# Nanobody design against formate dehydrogenase

The target is formate dehydrogenase from Gammaproteobacteria, possibly a single domain of it.

Target sequence: MSVKQINHLVKMANQIALNMAAWGDEEAVAEKTGEHIEKFWTRAMREQLLDFWRAGGEDLCPVVCRVLASMDETN

Starting nanobody, numbered sequentially along the chain: QVQLQESGGGLVQPGGSLRLSCAASGSTFSINGMGWYRQAPGKQRELVAAITSSGKALYADSVKGRFTISRDNAKNTVYLQMNSLKPEDTAVYYCTAWDLRSNVKYWGQGTQVTVSS

Co-folded model of the target and the binder:
């Protein structure tokens, strides 16, 4: 896994979370962000971002960290 | 908390090899990721390699194929095998450990790696 590929995934995930901010409640924002990633990202993309977070991920916004922690819990 | 102790830095000729080690001690139960950053004079610190507790590794493009990260979970120790070293690899190398429970990243003091003729 290369840093360049993962930086792109980080930016995409943070942008999705920003787009969901209109839901207001941080639990709802995280839920909608996670639904979008589950629906539109490939398994490989989701696994790469999750492993990056486990390895000490940088530049992930709090909402995305919450989504990834939830994914780690179910895996 | 967590203390990190680096070793293995030094002076080496281009094309040579070095192996860095970093041992974590203290409250290490929720440490997952461990890794290495480097900072050259006048440059921003950059990620070199990181590894999860399950052994999944990430590399900067500039070191992929030349550097190998590994870890011994029983010793809470991470290693960086650096082969085919180039002058541009010259930097201070910092060990890191990532605590998923507290969301805290710990940093070592750094070890100098110099690649010069």

All structures and binding effects described here are computed predictions, not measurements.

## L58→F

Replacing L58 in the binder's CDR2 with phenylalanine improves predicted binding. The leucine touches target M1, S2, V3 and F52; the ring keeps M1 and F52 and reaches D51 and A55, probably filling this largely nonpolar patch better. Binder A57 gains a backbone hydrogen bond to target M1, while binder K56 loses its salt bridge to D51. This variant becomes the current lead.

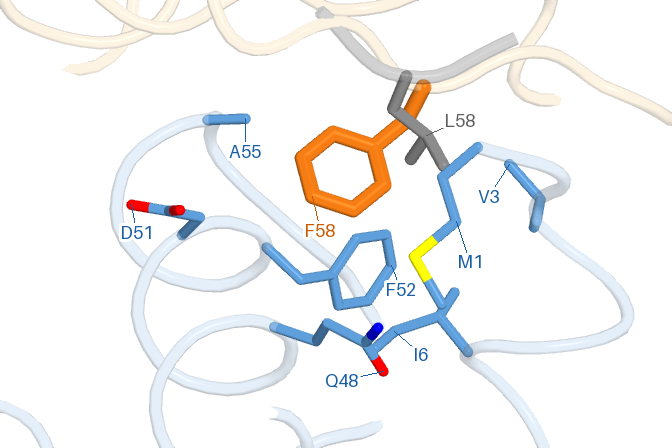
L58→F beside target M1, D51, F52 and A55, with the old side chain gray, the new one orange and target residues blue. The close-ups each come from a single predicted structure, whose polar contacts are dashed; the discussion ignores those that don't recur across predictions.

## F58→Y

With F58→Y, predicted binding is reduced. Tyrosine keeps the same neighbors and adds a hydrogen bond to the backbone of target F52, which may not repay the cost of burying a hydroxyl. F58 stays.

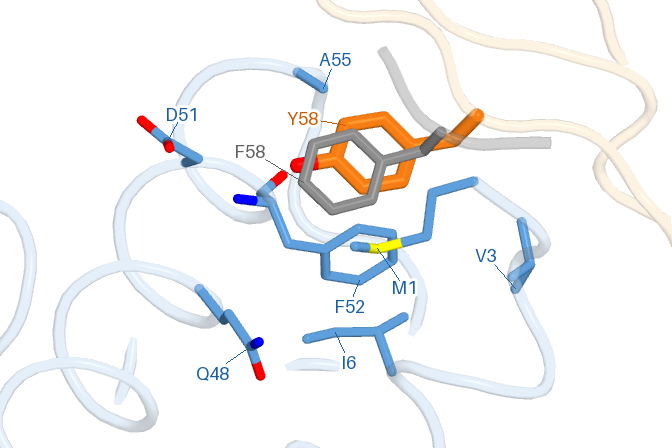
F58→Y among target M1, D51, F52 and A55.

## F58→M

F58→M is predicted to diminish binding sharply. Methionine touches target M1, I6, F52 and A55 but misses D51, and binder A57 loses its backbone bond to M1. A flexible chain seems a poor substitute for the flat ring, which is retained.

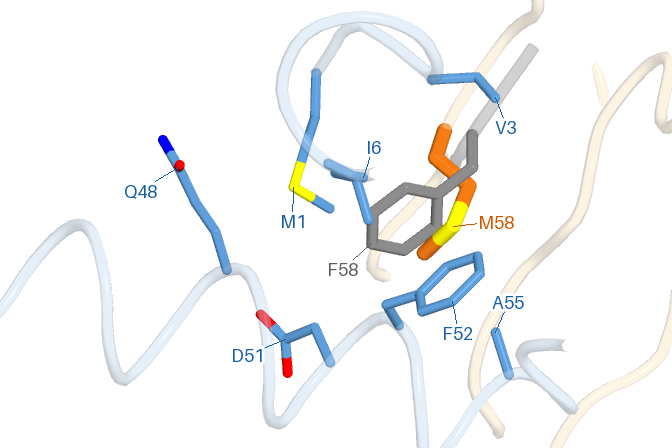
F58→M with target M1, I6, F52 and A55.

## K105→R

K105→R in CDR3 leaves predicted binding essentially unchanged. Both cationic side chains lie against target G56 and hydrogen-bond to its backbone, so the current lead keeps lysine.

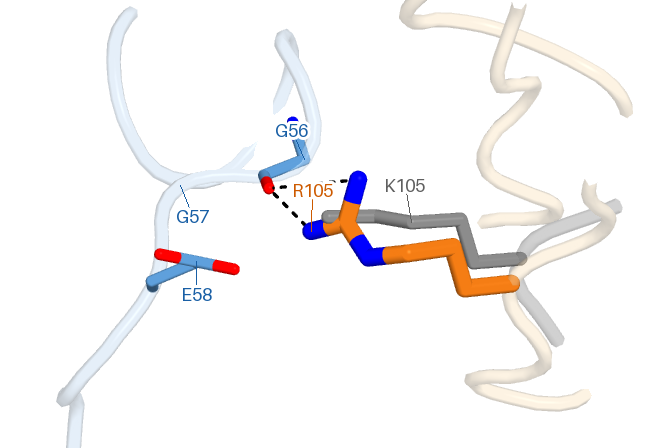
K105→R next to target G56, G57 and E58.

## I51→Y

The CDR2 replacement I51→Y underperforms badly in silico and is dropped. Isoleucine only grazes target A55, and the variant cannot be placed reliably on the target. Position 51 usually faces a nanobody's core, so tyrosine may distort the binding loop.

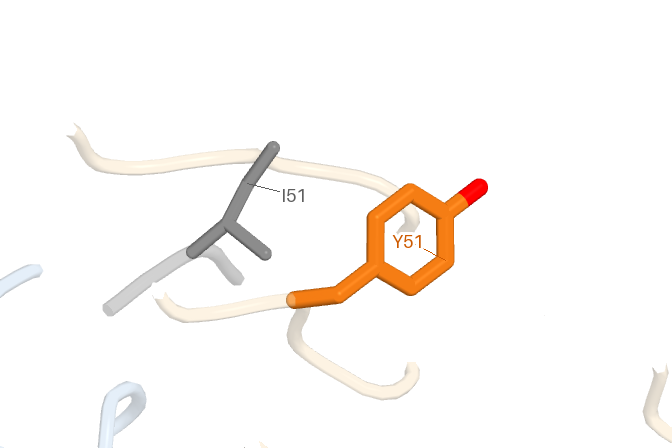
I51→Y, with no target residue near enough to show.

## Y59→W

Y59→W, also in CDR2, is predicted to boost binding. The backbone hydrogen bonds to target M1 and V3 persist, and the larger indole now rests against M1 and S2, plausibly steadying the target's N-terminus. W59 joins the current lead.

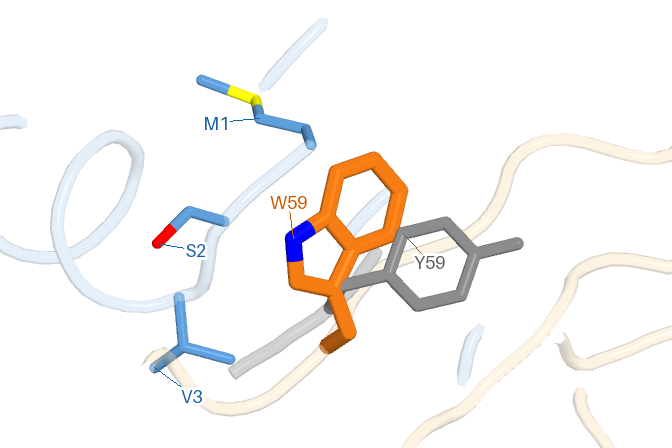
Y59→W alongside target M1, S2 and V3.

## W59→L + W98→F

Predicted binding is about the same with W59→L + W98→F. Leucine keeps the backbone bonds but gives up the packing against target M1 and S2. In CDR3, F98 trades tryptophan's hydrogen bond to the target W53 backbone for packing against that residue. Binder N103 and K105 gain hydrogen bonds to target W53 and G57, respectively. Gains and losses may cancel, and the pair is not adopted.

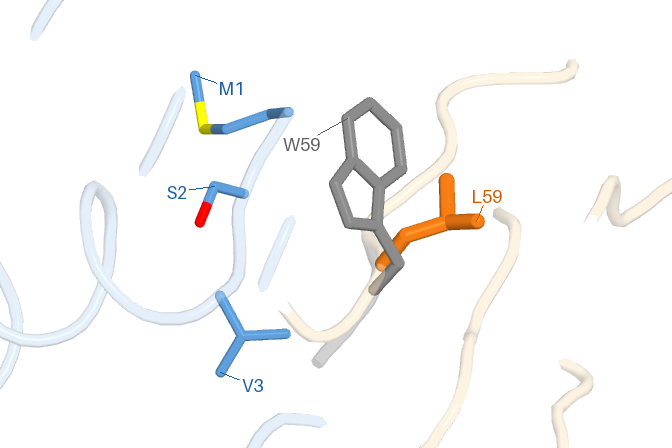
W59→L beside target M1, S2 and V3.

## N32→I + L100→R

N32→I + L100→R also makes little difference to predicted binding. In CDR1, isoleucine leans on target R54 as asparagine does. In CDR3, R100 keeps leucine's contact with target W53, loses R54, and adds salt bridges to D72 and E73 and a hydrogen bond to the A69 backbone. Binder W98 exchanges its hydrogen bond to W53 for packing. The new charge pairs bring no net gain, and the current lead stands.

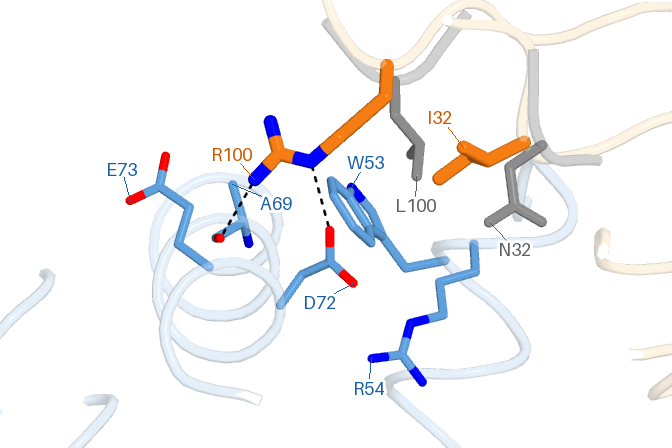
N32→I + L100→R near target W53, R54, A69, D72 and E73.

## W98→F + L100→R

The combination W98→F + L100→R outperforms the current lead in silico. F98 lies against target W53, R54 and G56, while R100 touches W53 and pairs with D72. Binder N103 gains a hydrogen bond to W53. The smaller ring and the cation may complement each other, but neither is tested alone. Both are carried forward.

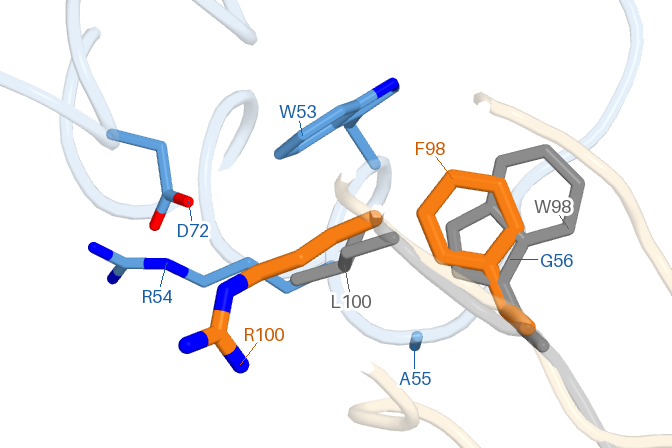
W98→F + L100→R with target W53, R54, G56 and D72.

## N32→I + N103→G

Predicted binding improves with N32→I + N103→G. Position 32 still rests on target R54, while glycine in CDR3 gives up the hydrogen bond to W53 and makes no stable contact. The contacts do not explain the gain; isoleucine may suit the aliphatic stem of R54, or glycine may relax the loop. Both enter the current lead.

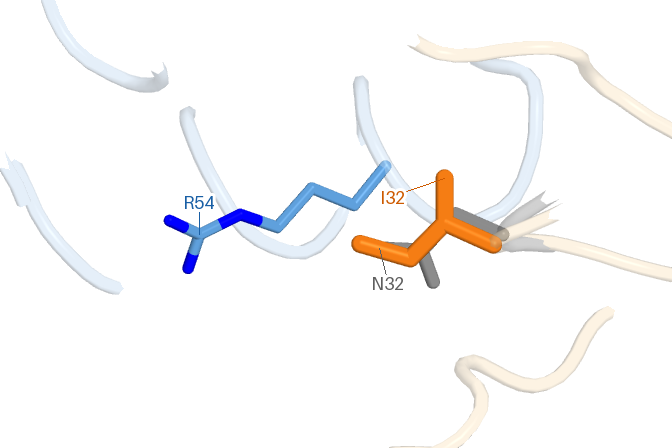
N32→I against target R54.

## I32→W + G33→W

I32→W + G33→W greatly reduces predicted binding. In the current lead, I32 touches target R54 and G33 pairs with its backbone; the variant has no dependable docking arrangement. Such bulky rings probably cannot fit where the backbones come so close. Neither is kept.

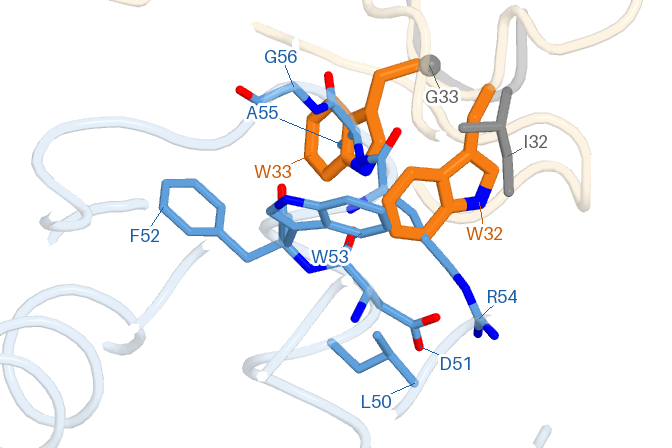
I32→W + G33→W overlaid on the earlier pose, near target residues L50 to G56.

## A50→K + F98→W

A50→K + F98→W falls far behind in silico and is set aside. Alanine in CDR2 touches target A55; lysine also reaches F52 and bonds to the G57 backbone. Meanwhile, binder Y37 loses its bond to G57 and binder L47 loses contact with F52, suggesting that lysine displaces them. W98 keeps phenylalanine's partners, and binder R100 gains links to target A69 and E73. Either replacement could contribute to the loss.

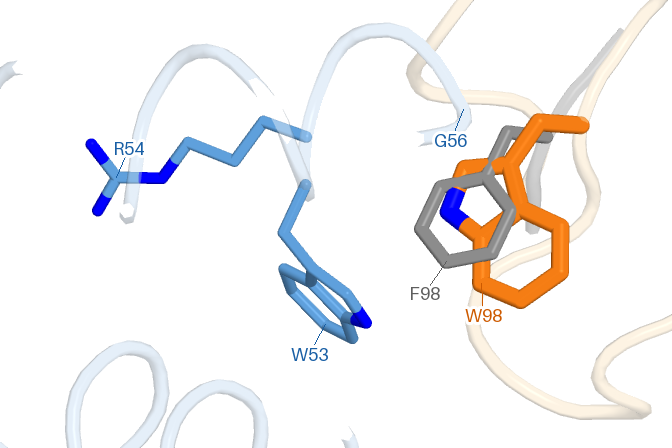
F98→W beside target W53, R54 and G56.

## I32→R

I32→R is predicted to diminish binding. Arginine only brushes target R54, where isoleucine sits against it, perhaps because the positive charges repel. Binder T52 gains contact with target D51 and binder R100 is no longer close to R54, but these shifts do not compensate. I32 stays.

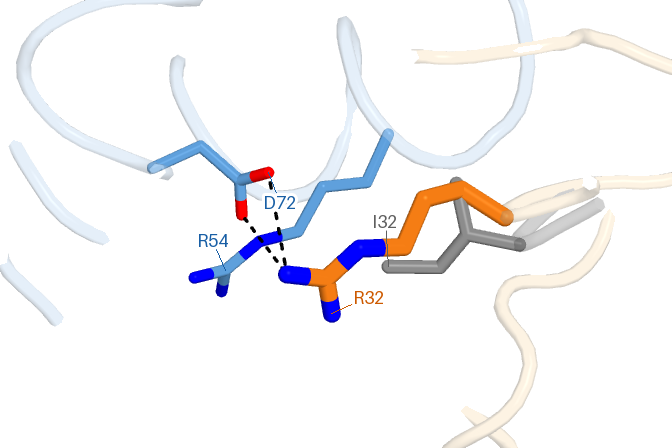
I32→R with target R54 and D72.

## F58→Y + F98→W

With F58→Y + F98→W, predicted binding drops steeply. Y58 again bonds to the target F52 backbone but lacks the contact F58 now makes with I6. W98 bonds to the W53 backbone and loses R54, and binder K105 loses its salt bridge to target E58. Tyrosine alone underperforms on an earlier lead, so it probably accounts for part of the drop. Both phenylalanines remain.

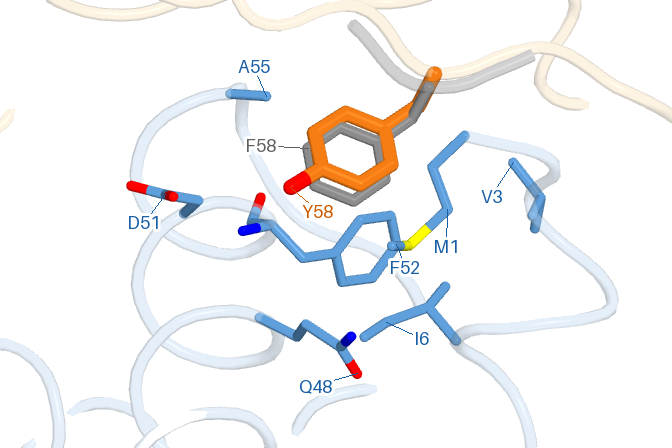
F58→Y among target M1, I6, D51, F52 and A55.

## M34→I

The CDR1 replacement M34→I underperforms in silico and is not kept. Methionine scarcely reaches target A55, and isoleucine makes no lasting contact. Binder Y37 switches its backbone partner from target G57 to G56, and binder L47 loses F52. Because position 34 typically faces inward, the effect is probably indirect.

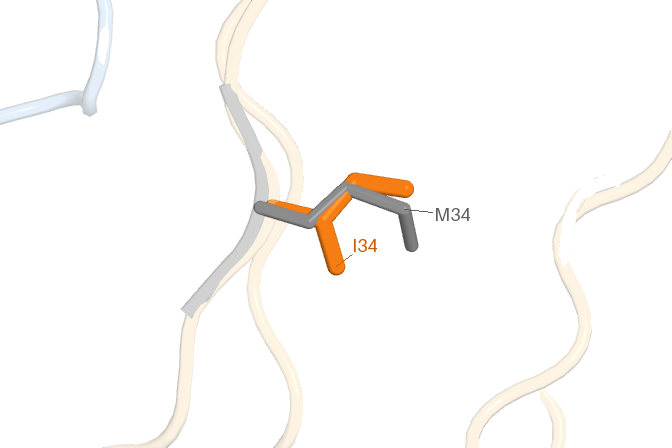
M34→I, with no target residue within drawing range.

## R100→H + K105→Y

Predicted binding is strongly reduced by R100→H + K105→Y. Histidine touches target W53 but offers D72 a hydrogen bond in place of a salt bridge. Tyrosine keeps the bonds to the G56 and G57 backbone but cannot form lysine's salt bridge to E58. Binder Y37 also loses its bond to E58, although binder R45 now pairs with that residue. Removing cations that face acids is a likely cause, and the current lead is retained.

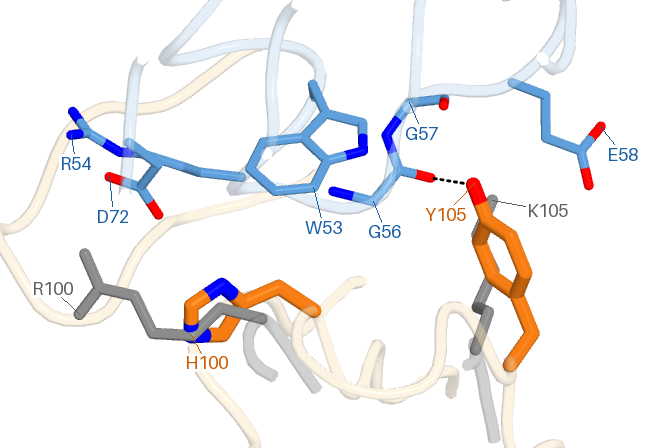
R100→H + K105→Y near target W53, G56, G57, E58 and D72.

## A57→G + K105→Y

A57→G + K105→Y is predicted to weaken binding substantially. Glycine preserves the backbone bond to target M1, though it may loosen CDR2. Y105 loses the salt bridge to target E58 and the bond to G56, and binder Y37 again lets go of E58. The repeated loss at E58 makes tyrosine a suspect, but it is never tested alone. Neither replacement is adopted.

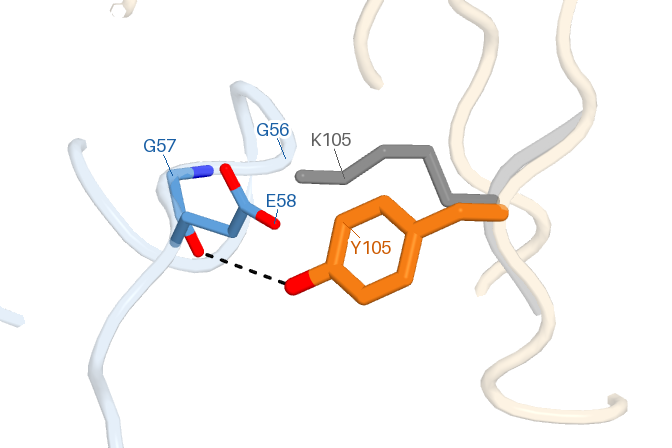
K105→Y beside target G56, G57 and E58.

## Final design

The best design carries N32→I + L58→F + Y59→W + W98→F + L100→R + N103→G. It far outperforms the starting nanobody in silico, and its interface is predicted with confidence.

Final sequence: QVQLQESGGGLVQPGGSLRLSCAASGSTFSIIGMGWYRQAPGKQRELVAAITSSGKAFWADSVKGRFTISRDNAKNTVYLQMNSLKPEDTAVYYCTAFDRRSGVKYWGQGTQVTVSS

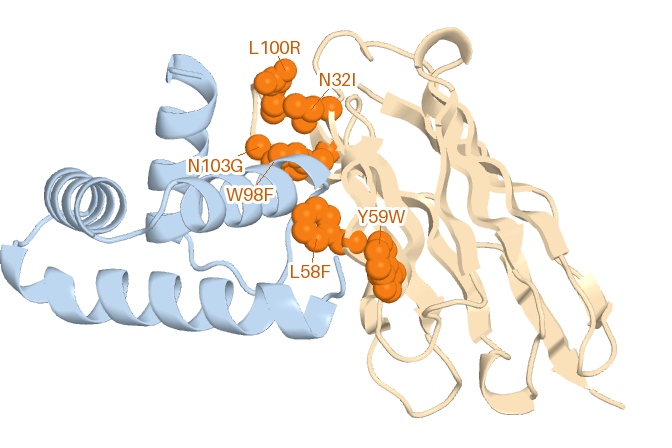
The final complex, with the target pale blue, the binder pale orange and side chains that differ from the start as orange spheres.

## What the target wants from a binder

The predictions favor a binder that grips both the target's N-terminus and its D51 to E58 stretch. The clearest preferences are in CDR2: phenylalanine at binder position 58, against target M1, I6, D51, F52 and A55, and tryptophan at 59, over M1 and S2. The backbones of binder 57 and 59 pair with that same terminus.

Around target W53, R54 and G56, the favored design has nonpolar I32 and F98, with G33 allowing close backbone pairing. Cations at binder 100 and 105 face target D72 and E58, and arginine does about as well as lysine at 105. Framework Y37 and L47 support the site at target E58 and F52. The evidence for I32, F98, R100 and G103 over the starting residues comes only from paired replacements.

The predictions disfavor tyrosine or methionine at binder 58, arginine at 32, tyrosine at 51 and isoleucine at 34. Combinations that crowd 32 and 33, put lysine at 50, restore W98 or remove the charge at 105 also fare poorly. An added hydrogen bond or salt bridge does not by itself ensure better predicted binding.